Student: The target is an NADPH-dependent FMN reductase.

Target sequence: MERLNIPVLLGTAREGRASEGPAKYIHRLLLEKDVESALIDPRDYHEKKTFEKERVQPWADIMKRADGLVIVTPEYNHGYPGPLKEMLDALYEEFARKPVAVCGVSAGMLGGARVVEQVKLVAIELHMCPIRESVYFSDVRNLFNEKGDITDPGFDARCAQMFEELFWFTRALKAGREGVVRE

Starting minibinder: GLDERARKYVKELFESDLSDEELQSYYQMARENLEMFKGKAARGSSDSIDHMVRQYELAVRYFEKFFAERNS

A model of the two together, with the target as the first chain:
């Protein structure tokens, strides 16, 4: 089987606070499963003039090659961060008919539960296929030790279950795009 | 474990500067999220969803315990 390409998109451009640890963890797990994955920080694409052609093209190129996507986002004020919205608004055709797994992050017990549902609705409008499985990173300040290792061993199993569904949809939709779109 | 983390989380909210109204808001949100995850769990097994159900069940239990202690 060819290697899948599934980048990880951080939902915030801020100093990599709440979602950086979880996003790096998921990114590492994808690489360990021999999945090609870029870790995407919206800060690398922010300018005072939003989405100039030269700034958007690298993001577009990443998504053109992507077979699927993982979004890891904190919940700010019961919504998702502006930088994530800008990244999603910048493209359209590049997202179409690709699956997306959405993971939530929070400092407290909420796990970003509400923001995960909101982002899935946006993904539907972009003609993506949001999958049912999500991973919720609650209490994130206490979730990673000083070495950057996750401290709750249950996350490996939760991520494995999410990846099983994500990879199935990624392969299925890739096959569909290649067979249907070629005409 | 998870029980002690849930207890610590809720206890810290009660020991903070939050008003009783704000504490009730956190409690109601935890109950709403618990019902959402229970609804998801009823549609099919998921390690992540089952973990969130257990986590919110514990949080709700500790909210109710500490509210009862405050009123006694």
């Amino acid at each position: 089987m060819e290697r899948l390409n599934i980048p990880v998109l951080l939902g915030t451009a801020r100093e990599g606070r709440a979602s950086e640890g979880p996003a790096k963890y998921i990114h590492r797990l994808l690489l360990e499963k021999d999945v090609e994955s870029a870790l995407i920080d919206p800060r690398d694409y922010h300018e005072k003039k939003t989405f100039e052609k030269e700034r958007v093209q690298p993001w577009a190129d990443i998504m053109k090659r992507a077979d699927g996507l993982v979004i890891v986002t904190p919940e700010y004020n019961h919504g998702y961060p502006g930088p994530l919205k800008e990244m999603l608004d910048a493209l359209y055709e590049e997202f179409a008919r690709k699956p997306v797994a959405v993971c939530g992050v929070s400092a407290g017990m909420l796990g970003g539960a509400r923001v995960v549902e909101q982002v899935k609705l946006v993904a539907i409008e972009l003609h993506m296929c949001p999958i049912r499985e999500s991973v919720y990173f609650s209490d994130v300040r206490n979730l990673f030790n000083e070495k950057g290792d996750i401290t709750d061993p249950g996350f490996d199993a939760r991520c494995a279950q999410m990846f099983e569904e994500l990879f199935w949809f990624t392969r299925a939709l890739k096959a569909g795009r290649e067979g249907v779109v070629r005409e | 474990g998870l029980d002690e983390r849930a207890r610590k989380y809720v206890k810290e909210l009660f020991e903070s500067d939050l008003s009783d109204e704000e504490l009730q808001s956190y409690y109601q949100m935890a109950r709403e999220n618990l019902e959402m995850f229970k609804g998801k769990a009823a549609r099919g097994s998921s390690d992540s969803i089952d973990h969130m159900v257990r986590q919110y069940e514990l949080a709700v239990r500790y909210f109710e315990k500490f509210f009862a202690e405050r009123n006694s």

All the structures and binding effects we discuss are computed rather than measured.

In the first round, binder Q55 lies against target M109 and hydrogen-bonds to its backbone and to S138. What's Q55M likely to do to binding?

Tutor: Likely nothing. Methionine loses the hydrogen bonds but rests against both residues, and binder A6 gains contact with target M109. Packing may offset the loss. The starting sequence remains the working design.

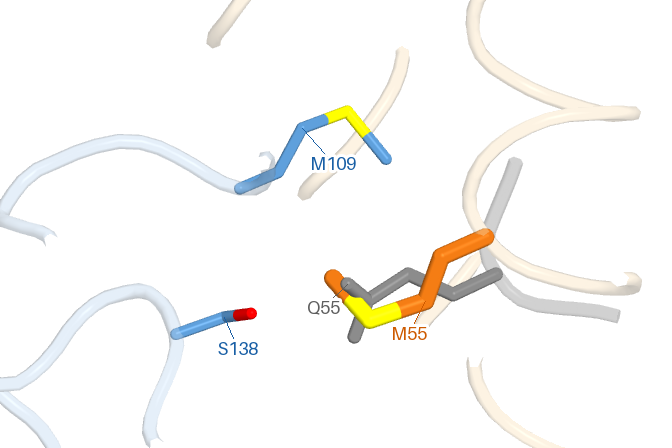
Q55M beside target M109 and S138, with the old side chain gray, the new one orange and target residues blue. Here and below, any dashes link polar atoms that lie close in one sampled model; the text goes by what most predictions agree on, which may be fewer bonds.

Student: Binder G44, in a loop, makes a backbone hydrogen bond to target R132. Tell me if G44W compromises binding.

Tutor: No, predicted binding is intact. Tryptophan keeps the backbone bond and adds no contact, so its ring seems to contribute little. G44 stays.

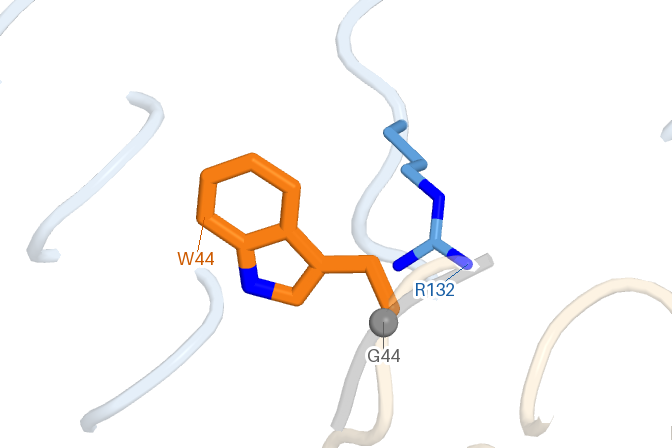
G44W with target R132.

Student: Binder K40, on helix 2, forms a salt bridge with target E117 and a backbone hydrogen bond to R132. Suppose K40R were introduced. What would happen?

Tutor: Probably little change at all. Arginine preserves both interactions, which may explain the tie, though its positive charge sits near that of target K120. We keep K40.

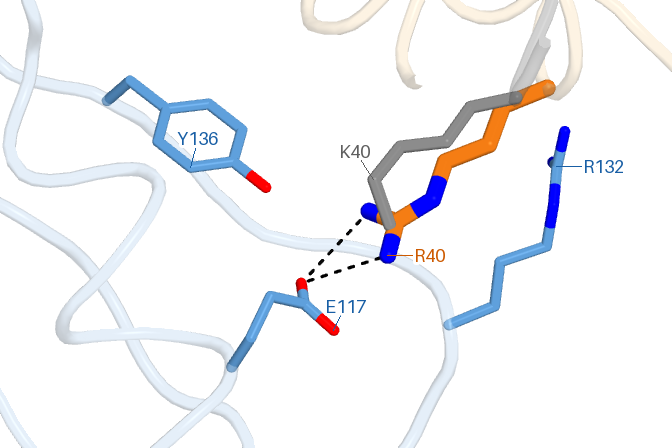
K40R with target E117, R132 and Y136.

Student: Binder S48, on helix 3, hydrogen-bonds to the backbone of target S134 and sits against R158. Rate S48D: helps, hurts, or neutral?

Tutor: It hurts predicted binding badly. The binder cannot be placed reliably, so its new contacts are unknown. Aspartate is larger, charged and lacks serine's hydrogen-bond donor, so it may fit poorly against the target backbone. S48 stays.

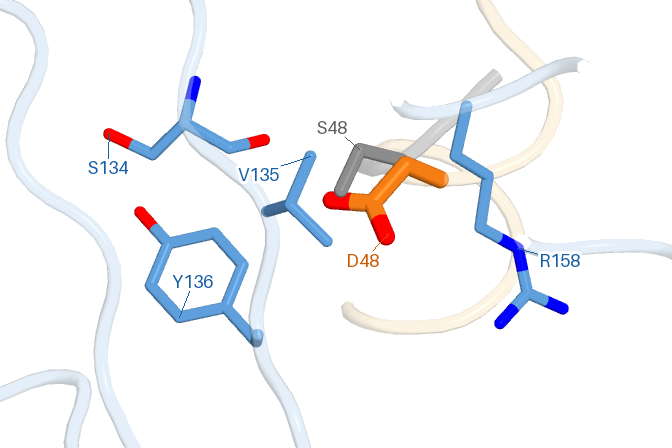
S48D with target S134, V135, Y136 and R158.

Student: Binder M36, on helix 2, only grazes target A113. Say whether M36R raises binding.

Tutor: It doesn't; predicted binding is flat. Arginine hydrogen-bonds to the backbone of target A113 and forms a salt bridge with E117, but the cost of shedding water may cancel those gains. We keep M36.

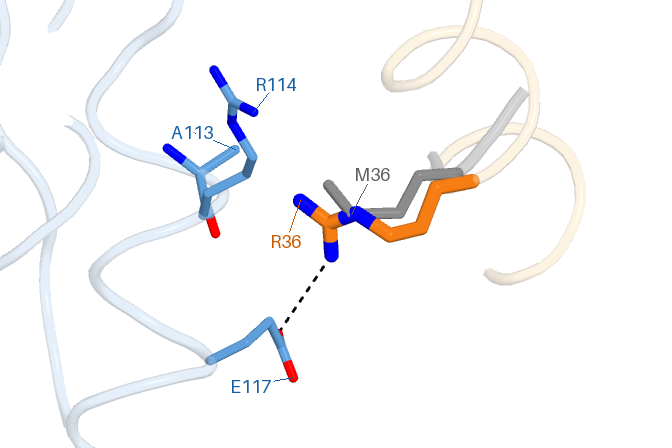
M36R with target A113, R114 and E117.

Student: Binder I49, on helix 3, has only slight contact with target R132. What's I49M likely to do to binding?

Tutor: Likely nothing. Methionine brushes target R132, S134 and Y136, apparently too lightly to matter. I49 stays.

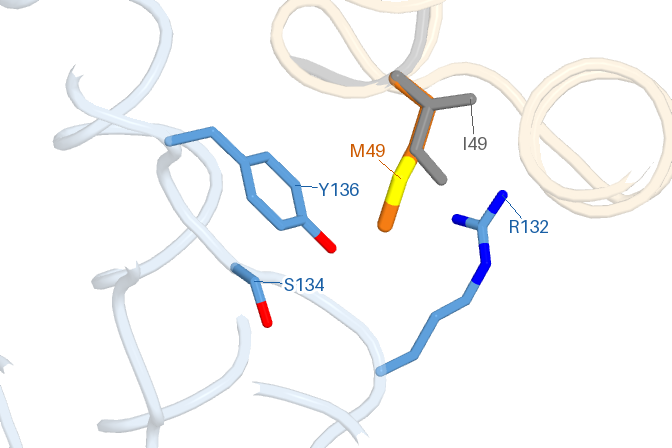
I49M with target R132, S134 and Y136.

Student: Binder D47, on helix 3, leans on target Q161 and makes a backbone hydrogen bond to it. Tell me if D47L compromises binding.

Tutor: It doesn't; it strengthens predicted binding. Leucine keeps both interactions and also meets target A157. A nonpolar side chain probably suits that alanine's methyl group better than a carboxylate does. D47L joins the working design.

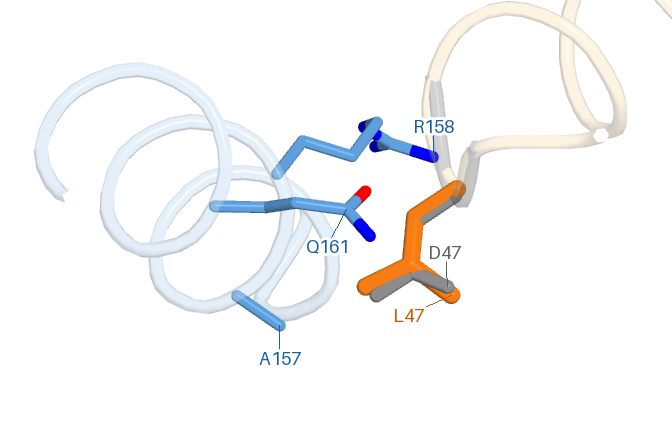
D47L with target A157, R158 and Q161.

Student: Binder L47 now nestles against target A157 and Q161. Suppose L47T were introduced. What would happen to binding?

Tutor: It would probably weaken. Threonine keeps the backbone bond and adds another hydrogen bond to target Q161, but loses leucine's packing. Binder E32 also loses a salt bridge with target R114. The new bond seems poor compensation, and L47 stays.

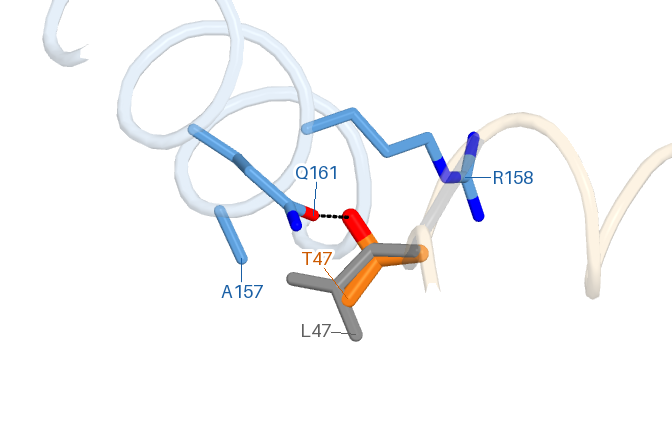
L47T with target A157, R158 and Q161.

Student: In this round, binder H51, on helix 3, lies against target R158 and hydrogen-bonds to it. Rate H51Y: helps, hurts, or neutral?

Tutor: Neutral, by prediction. Tyrosine gives up the hydrogen bond but contacts target F155 as well as R158, plausibly an even trade. We keep H51.

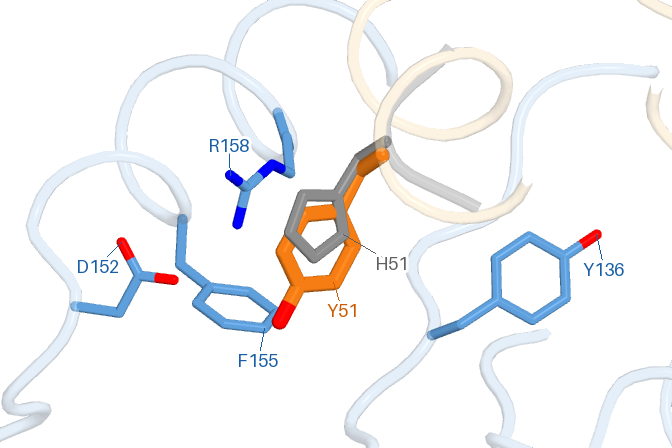
H51Y with target Y136, D152, F155 and R158.

Student: Binder Y56, on helix 3, rests on target L110 and hydrogen-bonds to its backbone. Say whether Y56F raises binding.

Tutor: It doesn't; computed binding is flat. Phenylalanine lacks that bond but contacts target M109 and L110. Binder N33 also meets target L110, while binder E32 loses its bridge to target R114. The ring seems to matter more than the hydroxyl. Y56 stays.

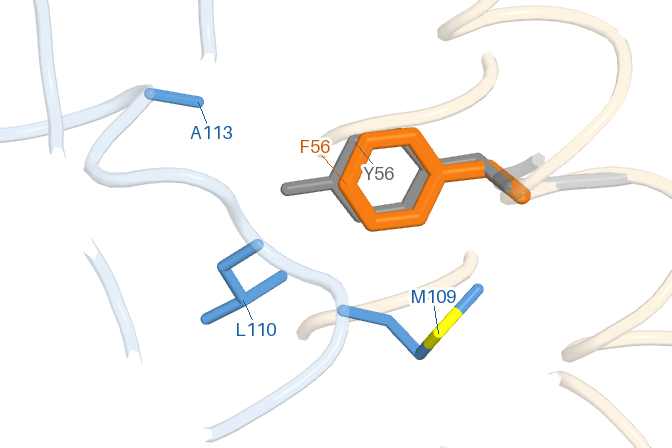
Y56F with target M109, L110 and A113.

Student: Back to binder L47, which touches target A157 and Q161. What's L47A likely to do to binding?

Tutor: Likely diminish it. Alanine keeps the backbone bond and touches target R158, but seems too short to pack against A157 and Q161. The working design retains leucine.

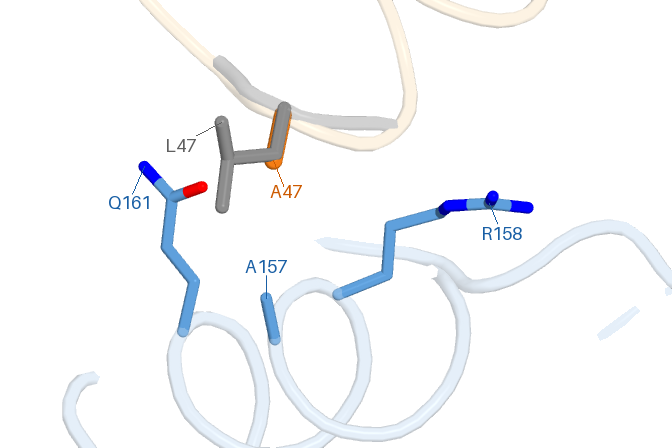
L47A with target A157, R158 and Q161.

Student: Binder Y26, on helix 2, has no lasting contact with the target. Tell me if Y26L compromises binding.

Tutor: It doesn't; it strengthens modelled binding. Leucine has no consistent target contact either, and binder H51 loses its hydrogen bond to target R158, so the contacts don't explain the gain. Y26L is carried forward alongside D47L.

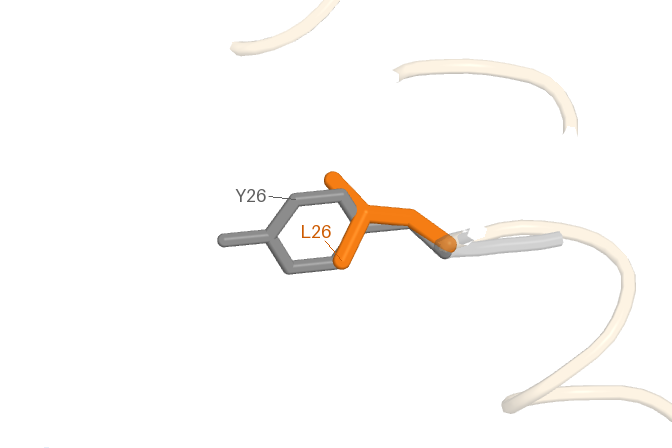
Y26L, with no target residue near enough to draw.

Student: Binder H51 still lies against target R158. Suppose H51W were introduced. What would happen to binding?

Tutor: Probably little change at all. Tryptophan rests on the same arginine. Binder A6 and Y9 gain contacts with target M109 and L110, respectively. Meanwhile, binder E32 and N33 lose their bonds to target R114, and binder L47 loses a contact with target R158. These shifts may cancel out. H51 stays.

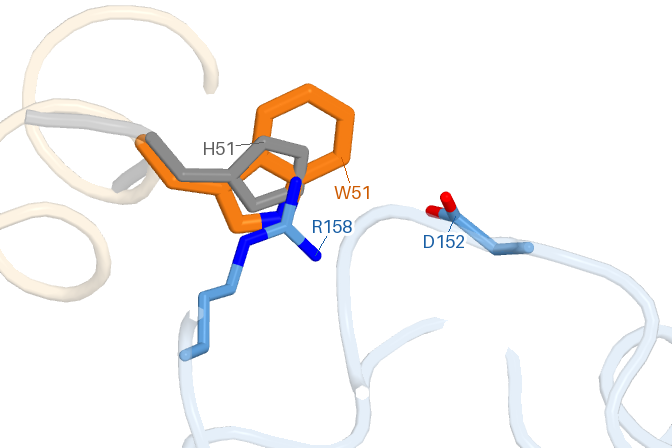
H51W with target D152 and R158.

Student: Binder R5, on helix 1, forms a salt bridge with target D152. Rate R5Q: helps, hurts, or neutral?

Tutor: It is predicted to be neutral. Glutamine loses the bridge and just skims target M109, while binder N33 loses its hydrogen bond to target R114. Neither bond appears essential. We keep R5.

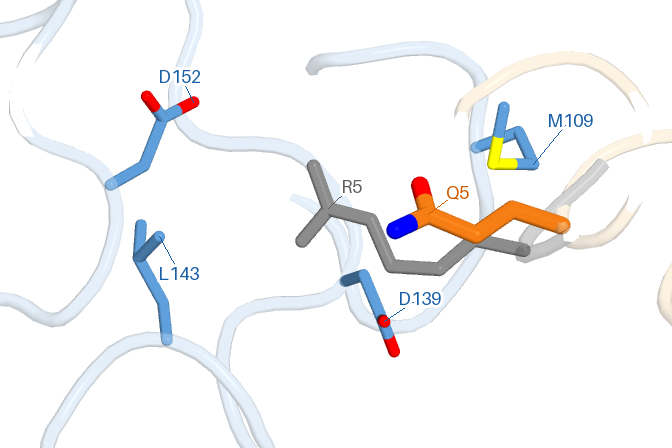
R5Q with target M109, D139, L143 and D152.

Student: Binder A59, on helix 3, makes no consistent contact with the target. Say whether A59L raises binding.

Tutor: It does, in the prediction. Leucine reaches target M109, and binder R5 now settles against that residue too. Covering the nonpolar methionine probably outweighs two other shifts: binder K40 nears the like charge of target K120, and binder N33 loses its hydrogen bond to target R114. A59L joins the working design.

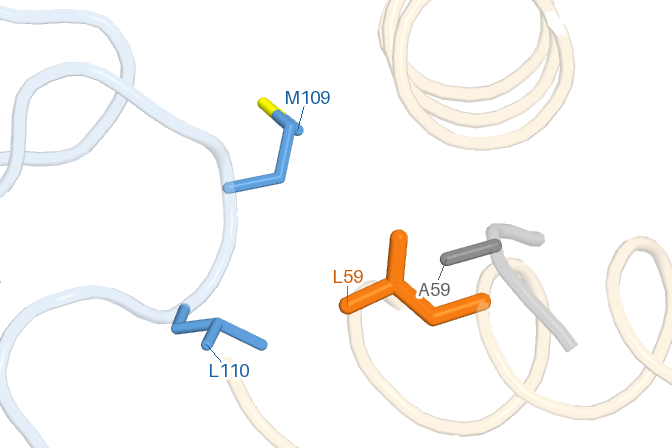
A59L with target M109 and L110.

Student: Which design ranks best overall?

Tutor: The one with the mutations Y26L/D47L/A59L. Its predicted binding is far better than the start's, and its interface is modelled with confidence.

Final sequence: GLDERARKYVKELFESDLSDEELQSLYQMARENLEMFKGKAARGSSLSIDHMVRQYELLVRYFEKFFAERNS

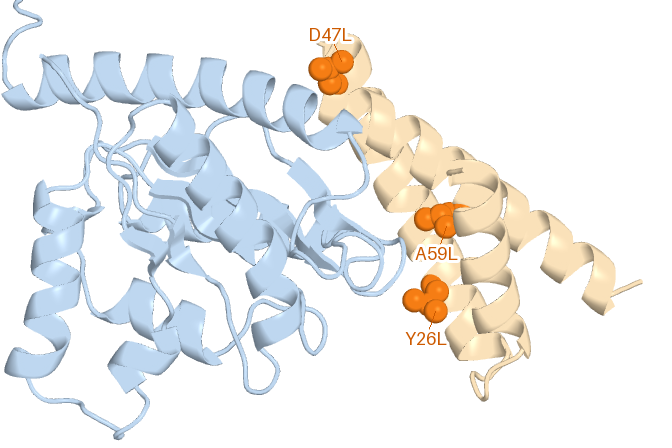
The final complex, with the target pale blue, the binder pale orange and the Y26L/D47L/A59L side chains as orange spheres.

Student: So what does this target want from a binder?

Tutor: The predictions favor nonpolar side chains with enough reach: leucine at binder position 47 against target A157 and Q161, and at 59 against target M109. They also favor leucine at 26, for unclear reasons.

Binder Y9, M29, Q55 and Y56 help cover the target loop holding M109 and L110, with methionine tolerated at 55 and phenylalanine at 56. Binder F37 and M52 meet target Y136, though no round tests them. On the polar side, the modelled interface pairs a positive residue at binder position 40 with target E117, and a small serine at 48 with the backbone of target S134.

The predictions argue against aspartate at 48 above all, and against aspartate, threonine or alanine at 47. Extra bulk at 44 or 51, or a new salt bridge from 36, brings no expected gain.